The surface covered by this 78-residue minibinder belongs to a phosphohydrolase from Bacillota, whose sequence here may be just one domain of the protein. It is mostly helical, with a hydrophobic patch near the N-terminus and a neighboring stretch where loops, aromatic rings and charged side chains mix. All structures and outcomes below are computed predictions, and none comes from an experiment.

Target sequence: MNIKGTYEIIQHNIRVSKLAEKVAYSMGLDEETCQSVAVSGLFIDMGKLSMDNEVFGNSRDLTNDEYEYVKQHTTKSTQMLIQASHVSNEVLSSIMHHHENYDGSGYPDKLKGELIPLGARILKICDVFYALLEKRPFREDYSKKEAILIMSKEAEKFDPKIMTVFKEVVSTTRINF

Starting binder: QKLTRKEKEKAIINGRYPVFGDSDPEGKFTEEQMYKYIMKEVKRILPPSYTDEQWVNFLMVQFGLSEEEAKRALKKFR

Structure prediction before any mutation:
């Protein structure tokens, strides 16, 4: 893997990890849970690191086979972490399910609502937020307010209680790239 | 061939948009600076009780390094 591509993936994971930890803390979760969320965020895209960068390198339309390949990254991330031997089941569960949607339309298991692990629900929101900011050029015309608006149009995809805390957190947080 | 802005937004929300941005489009940072930044931030996130074996596994997985390369990197960026 090219260090430049790896750097971009890990940069995203670090940003998600840090925001998710703040959201967890602002929800009143204990320190162990906040740390679990932070660790989970760091590893959410590990499976992408083992996959072909050509699939992840362009905004072109994907074939159905490429879509199925991309969806495998959560499974690959958990397989890689099992080899680490000391990752908690809470972390593994959060990584596996961080693309589940609150309305049950996500993947891999189409879990709905509070059946989705708490860490995964927090990570989903933070991951989408930074993905929206990062997949645009570094330009002033794409702001945190615009990202929040876009997410609000698909509100059923996100845990509404966590969204409330998240919006408060980002209103007082400086977003650095 | 190319997704519209709204199609990209929906794809991102549903975990289907595979492209990440370029955080250093002008090429300002060396490879060593990128590693150093990553290691600094990762040390703040990972439990302080992580063993050298767990660190080596992290470096192998995250950077695609061989075990020997990961061990050398761990010594260099401790």
């Amino acid at each position: 893997m090219n260090i430049k591509g790896t750097y971009e993936i890990i940069q995203h994971n670090i940003r998600v990890s840090k925001l998710a930890e703040k959201v967890a803390y602002s929800m009143g979760l204990d320190e162990e849970t906040c740390q679990s969320v932070a660790v989970s965020g760091l590893f959410i895209d590990m499976g992408k690191l083992s996959m072909d960068n050509e699939v992840f390198g362009n905004s072109r339309d994907l074939t159905n086979d490429e879509y199925e390949y991309v969806k495998q990254h959560t499974t690959k991330s958990t397989q890689m972490l099992i080899q680490a031997s000391h990752v908690s089941n809470e972390v593994l569960s959060s990584i596996m399910h961080h693309h589940e949607n609150y309305d049950g339309s996500g993947y891999p298991d189409k879990l709905k609502g509070e059946l989705i692990p708490l860490g995964a629900r927090i990570l989903k929101i933070c991951d989408v937020f930074y993905a929206l900011l990062e997949k645009r050029p570094f330009r002033e015309d794409y702001s945190k307010k615009e990202a929040i608006l876009i997410m609000s149009k698909e509100a059923e995809k996100f845990d509404p209680k966590i969204m409330t805390v998240f919006k408060e957190v980002v209103s007082t947080t400086r977003i650095n790239f | 061939q190319k997704l519209t802005r709204k199609e990209k937004e929906k794809a991102i929300i549903n975990g289907r948009y595979p492209v990440f941005g370029d955080s250093d489009p002008e090429g300002k940072f060396t490879e060593e600076q990128m590693y150093k930044y990553i290691m600094k931030e990762v040390k703040r996130i990972l439990p302080p009780s992580y063993t050298d074996e767990q660190w080596v596994n992290f470096l192998m997985v995250q950077f695609g390094l061989s075990e020997e390369e990961a061990k050398r990197a761990l010594k260099k960026f401790r």

At the start, the binder's first helix lay against target Ala131, Leu132 and Phe158, and the long loop after it ran past target Tyr107 and Phe56. Its second and third helices covered the patch around target Ile10, Leu42 and Phe43. Each trial was built on the working design, meaning the best so far, and compared with it.

Trial 1 made the change R16E, and predicted affinity stayed about level. Binder Arg16, in the long loop, had rested on target Tyr67, whereas the glutamate formed a salt bridge with target Lys71. The new charge pair may simply have offset the lost packing. The starting binder remained the working design.

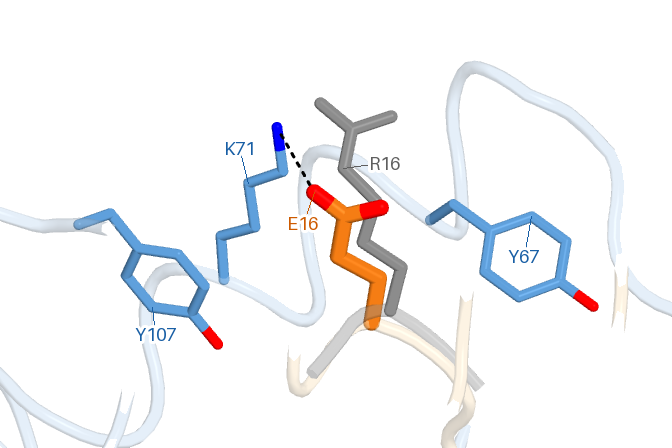
R16E near target Tyr67, Lys71 and Tyr107, with the old side chain gray, the new one orange and target residues blue. Dashes in these pictures mark polar contacts in a single prediction; a bond that most other predictions lack is treated as absent in the text.

Trial 2, K10A+E31L+M34E+L46G, was computed to be strongly unfavorable, and the binder could not be placed reliably. Binder Lys10 had touched target Glu154, and Glu31 target Ile3. Binder Met34 had covered target Tyr7, while Leu46 sat on target Leu42 and Phe43. Replacing those two hydrophobic side chains with a charge and a glycine is a plausible cause, though neither was tested alone.

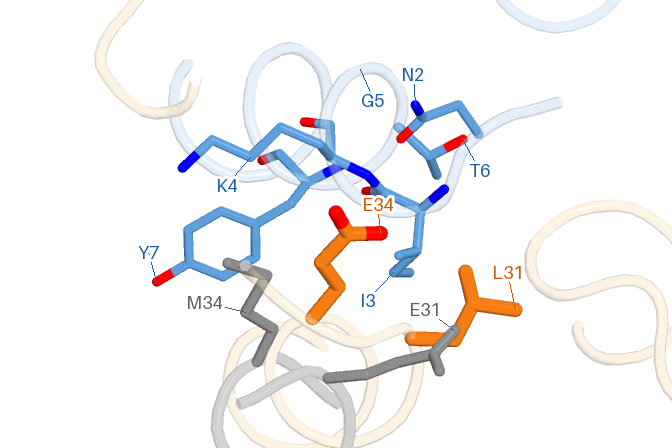
M34E and E31L overlaid on the earlier pose, near target Ile3, Thr6 and Tyr7.

With Q1Y+N14Y+G15L+Y17F in trial 3, predicted affinity was much lower, and no trustworthy pose emerged. Binder Gln1, Asn14 and Gly15 had hydrogen-bonded to target Asp61, Asn101 and Tyr107 respectively, and Tyr17 had leaned on target Ser59. Extra bulk at positions 14 and 15 may have crowded the turn out of the first helix.

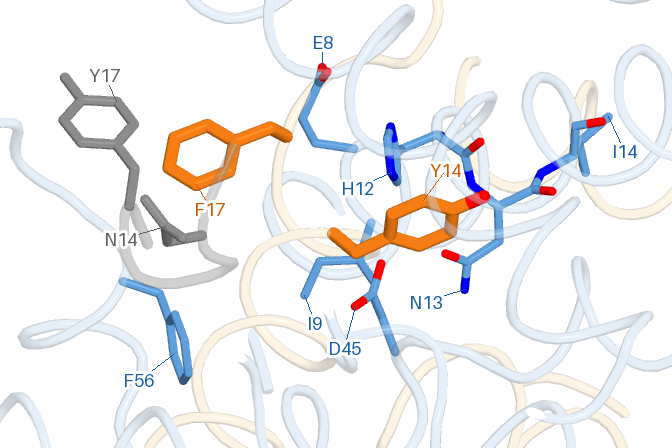
Y17F and N14Y overlaid on the earlier pose, with target Ile9, His12, Asp45 and Phe56.

Trial 4 combined R16M+F20W+D22F+E31K and underperformed in silico. Binder Phe20 had fitted against target Ile9 and His12, and Asp22 had paired with target Lys4. Larger rings might fit poorly there, but the pose was too uncertain to separate that from any effect on target Tyr67 and Ile3, the partners of binder positions 16 and 31.

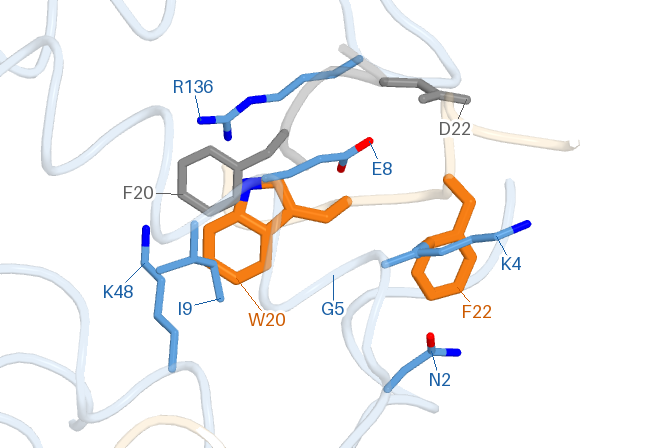
F20W and D22F with target Lys4, Glu8, Ile9 and Arg136.

For trial 5, R16L+V19G+S23A+Q62I, predicted affinity was higher. Binder Leu16 kept the contact with target Tyr67 and added Lys71 and Tyr107. Gly19 gave up the valine's packing but made a backbone hydrogen bond with target Asn58, and Ala23 lost the serine's side-chain bond to target Glu8 while packing on Tyr7 and Glu8. In the third helix, Ile62 traded a hydrogen bond to the backbone of target Leu42 for contact with Met46. Nonpolar side chains probably suit the surroundings of positions 16 and 62, although the credit belongs to the set. This became the working design.

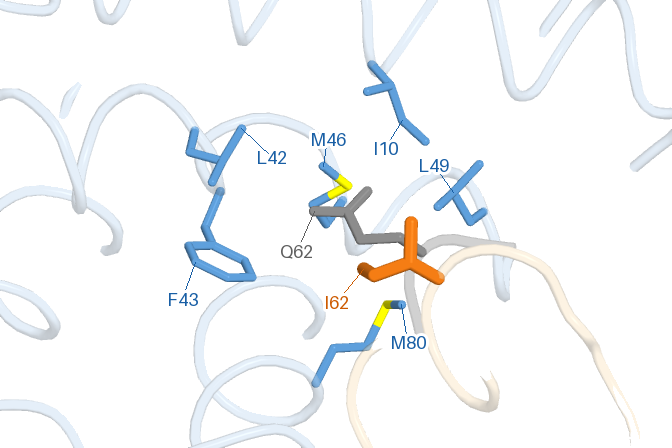
Q62I among target Ile10, Leu42, Phe43 and Met46.

N14D, in trial 6, left predicted affinity essentially unchanged. At the end of the first helix, binder position 14 exchanged its hydrogen bond to target Asn101 for a salt bridge with Lys157. Binder Lys10 also ended up near that lysine, so repulsion may have canceled any gain. The change was not kept.

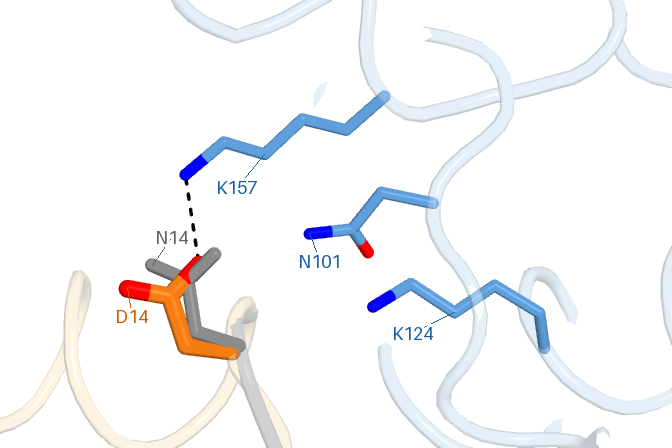
N14D near target Asn101, Lys124 and Lys157.

Trial 7 introduced K10Y+P18I+I38L+I45K and underperformed badly in silico, with no dependable pose. Binder Lys10 had only grazed target Glu154, but Pro18 had packed on target Phe56 and Leu62, Ile38 on Tyr7 and Ile10, and Ile45 on Ala38, Val39 and Leu42. A lysine in that last, oily spot would be costly to bury, and losing the proline could loosen the loop. Both are inferences.

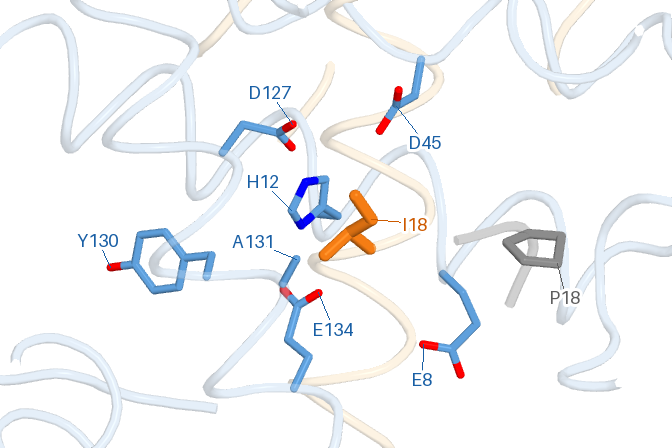
P18I overlaid on the earlier pose, with target His12, Asp45, Tyr130 and Glu134.

Trial 8, D22E, was computed to be roughly neutral. Binder Asp22 had sat near the like charge of target Glu8. The longer glutamate avoided it, and its backbone bonded to target Lys135, but binder Ile12 lost touch with target Val128. The working design kept its aspartate.

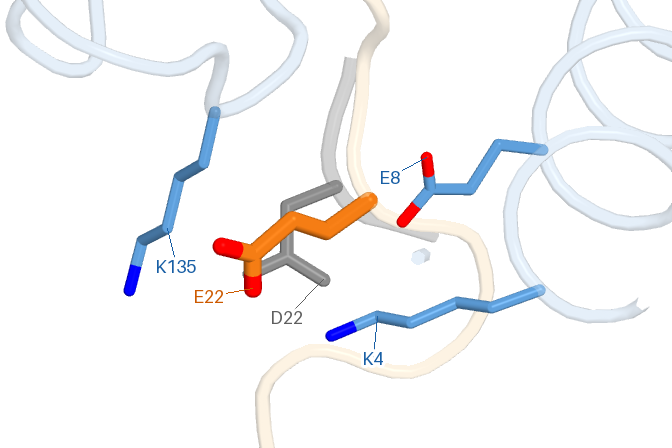
D22E near target Lys4, Glu8 and Lys135.

In trial 9, G27D was computed to be strongly favorable. Binder Gly27, in the long loop, had made no consistent contact, and the aspartate only brushed target Arg15. The pose shifted, however: binder Phe29 packed against target Gln11 and bonded to it through the backbone, and Asp22 gained a backbone bond with target Glu134, while Ala23 lost its hold on target Tyr7 and Glu8. Replacing a flexible glycine may have settled the loop into a better shape, since the aspartate's own contact explains little. The change joined the working design.

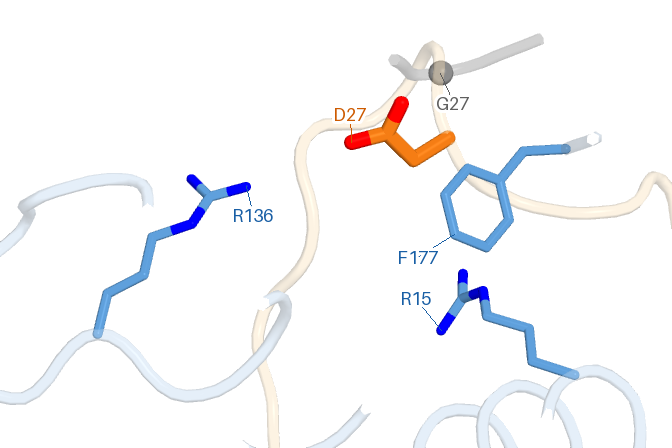
G27D with the old binder overlaid on the new pose, showing target Arg15, Arg136 and Phe177.

Predicted affinity for L3I+L16K+Y17I+Y37E, trial 10, was far lower. Binder Ile3 still met target Asp61, but Lys16 retained only target Tyr67, and Ile17 lost the tyrosine's contacts with target Ser59 and Lys135. In the second helix, binder Tyr37 had spanned target Ile14, Lys18 and Leu42 and hydrogen-bonded to Ser17, whereas glutamate hardly reached Ile14. The pose moved, and the lost aromatic surface is a likely contributor.

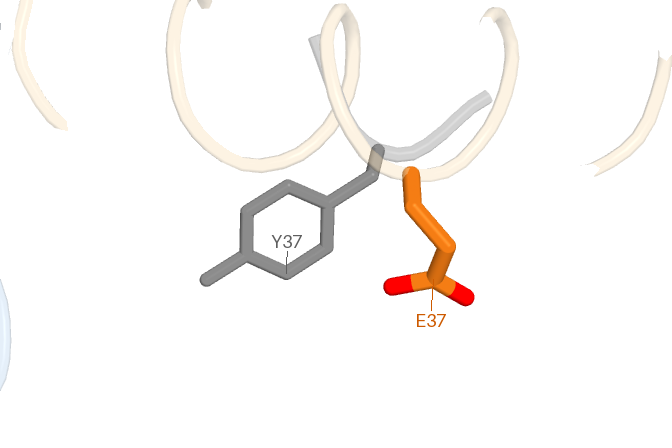
Y37E with the old binder overlaid on the new pose and no target residue close enough to draw.

Trial 11, K8F+I13V+E26R+F63L, also fell far behind in silico. Binder Phe8 extended the lysine's contact with target Pro137 to Lys135, Phe138 and Tyr142. Val13 kept the isoleucine's partners, and position 26 stayed clear of the target. Binder Phe63, however, had nestled among target Ile10, Leu42, Phe43 and Met46, and leucine only skimmed Thr6 and Ile10 in a shifted pose. Underfilling that patch may have outweighed the new packing.

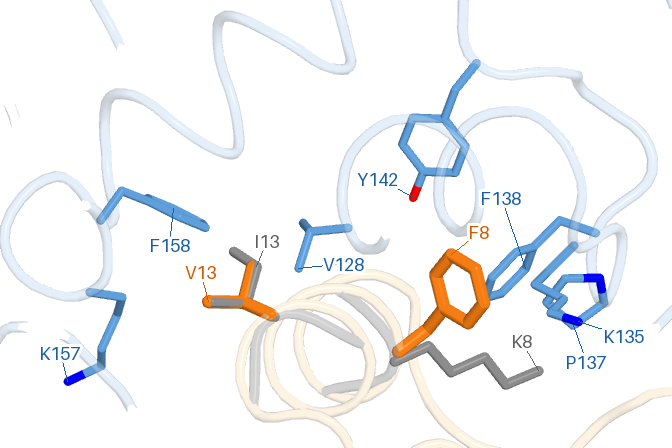
I13V and K8F with target Pro137, Phe138, Tyr142, Lys157 and Phe158.

Y35H alone made up trial 12 and was computed to be very unfavorable. Binder Tyr35, in the second helix, had no lasting target contact, while histidine packed on and hydrogen-bonded to target Tyr7. Yet the pose shifted, and the backbone bonds from binder Asp22 and Phe29 to target Glu134 and Gln11 disappeared. The tyrosine may support the binder's own shape.

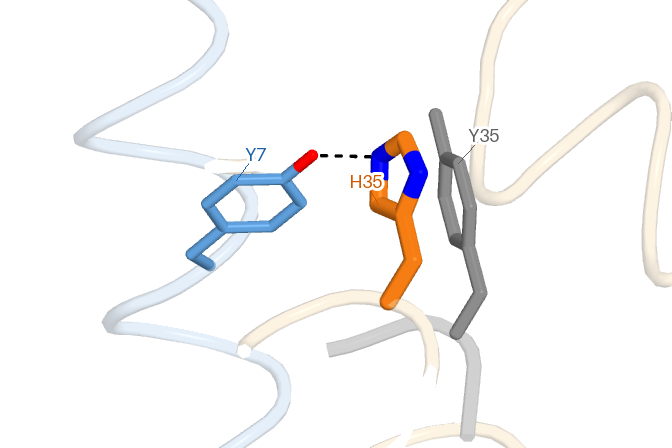
Y35H with the old binder overlaid on the new pose, beside target Tyr7.

Trial 13 brought R5H+Y17T+F20R+L65V, and predicted affinity was lower. Binder His5 lost the arginine's salt bridge with target Glu146, and Thr17 made only faint contacts. Binder Phe20 had covered target Gly5, Ile9, Phe56 and Gly57; arginine kept Ile9 and bonded to Asn53. Val65 lost the leucine's already marginal contact. The accumulated losses could explain the drop, but none can be singled out.

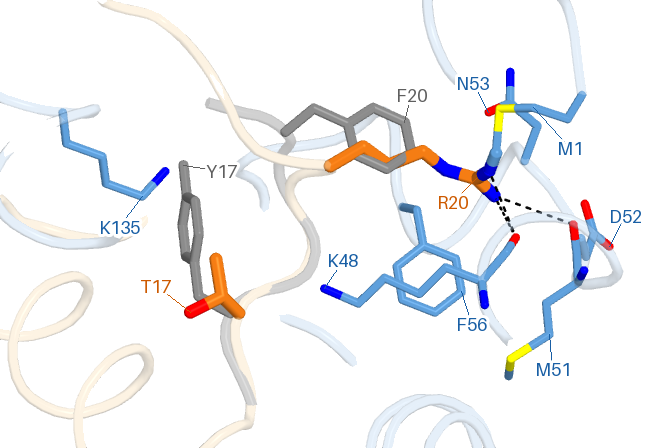
F20R and Y17T with target Lys48, Asn53, Phe56 and Lys135.

The single change E9L, trial 14, underperformed by a wide margin in silico. In the first helix, binder Glu9 had packed on target Leu132 and Ile150 and hydrogen-bonded to Tyr142. Leucine still touched Tyr142 and Ile150, but lost the bond and Leu132, and the pose moved. That directional bond seems to have been worth the repulsion from nearby target Glu146.

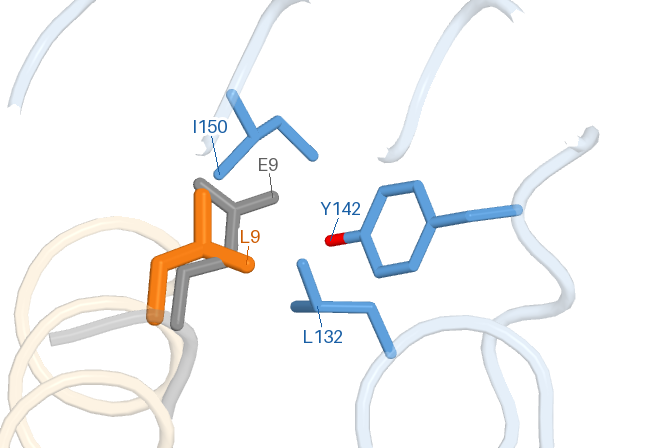
E9L near target Leu132, Tyr142 and Ile150.

In trial 15, G15Q gave a much lower predicted affinity. The backbone of binder Gly15 had bonded to target Tyr107, while glutamine found no stable partner. The binder shifted, losing its N-terminal contacts with target Asp61. This turn probably needs glycine's small size or backbone freedom, which would also fit the leucine in trial 3.

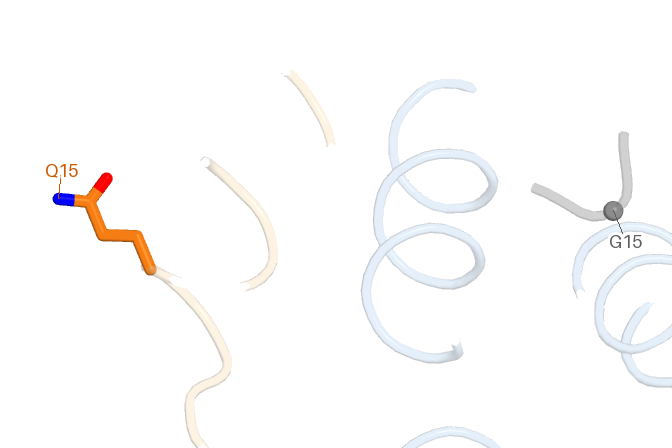
G15Q with the old binder overlaid on the new pose and no target residue within drawing range.

Trial 16, K28E+Y37F+R44Y+F63L, was computed to be markedly unfavorable. Binder position 28 lost its light contact with target Gln11 and Arg15. Phe37, lacking the hydroxyl that had bonded to target Ser17, moved toward Tyr7 and Gln11 as the pose shifted. Tyr44 lost the arginine's hold on target Gln35 and Val39, and Leu63 again only skimmed target Ile10. Several anchors weakened together, so the blame cannot be divided.

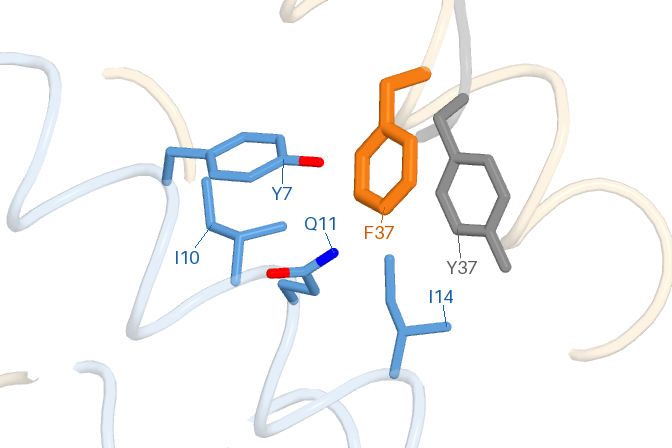
Y37F with the old binder overlaid on the new pose, near target Tyr7, Ile10, Gln11 and Ile14.

With Q1N+L3R+I12Y+L65Y, trial 17 underperformed in silico. Binder Arg3 added hydrogen bonds to target Asp61, Leu62 and Tyr67. Tyr12 kept the isoleucine's packing on target Ala131 and Leu132 and swapped Lys135 for Arg136 and Arg139. Asn1 and Tyr65 lost their predecessors' contacts. The pose shifted and binder Asp22 let go of target Glu134, so the new bonds may have cost some overall fit.

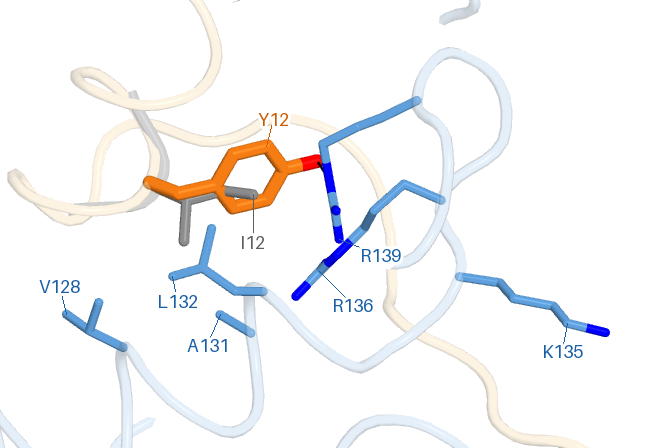
I12Y near target Ala131, Leu132, Lys135, Arg136 and Arg139.

The best design overall was the one from trial 9, carrying R16L+V19G+S23A+G27D+Q62I. Its predicted affinity was far higher than the starting binder's, and its interface was modelled with confidence.

Final binder: QKLTRKEKEKAIINGLYPGFGDADPEDKFTEEQMYKYIMKEVKRILPPSYTDEQWVNFLMVIFGLSEEEAKRALKKFR

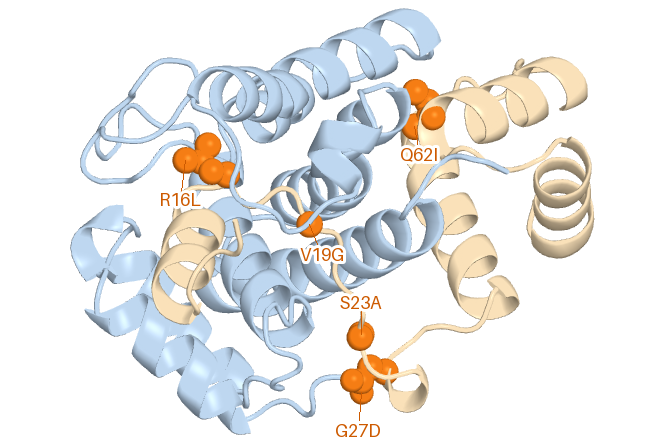
The whole final complex, with the target pale blue, the binder pale orange and side chains that differ from the start as orange spheres.

For this target, the predictions favor hydrophobic cover over Ile10, Leu42, Phe43 and Met46, supplied by binder Ile45, Phe58, Ile62 and Phe63. Binder Phe29, Met34 and Tyr37 extend that cover around target Ile14, with the tyrosine's hydroxyl reaching Ser17. In the first helix, they favor aliphatic Ile12 and Ile13 against target Leu132 and Phe158, and Glu9 as a hydrogen-bond partner for target Tyr142. The long loop did best with Gly15 at the turn, nonpolar Leu16, rings at 17, 18 and 20, and Asp27.

The clearest evidence, from single changes, supports Glu9, Gly15, Asp27 and Tyr35 in the binder, the last two probably acting through shape. The other preferences rest on contacts and grouped changes. The predictions argue against charged or smaller side chains on the hydrophobic patch, and against extra contacts that displace the binder. New salt bridges at binder positions 14 and 16 brought no computed gain.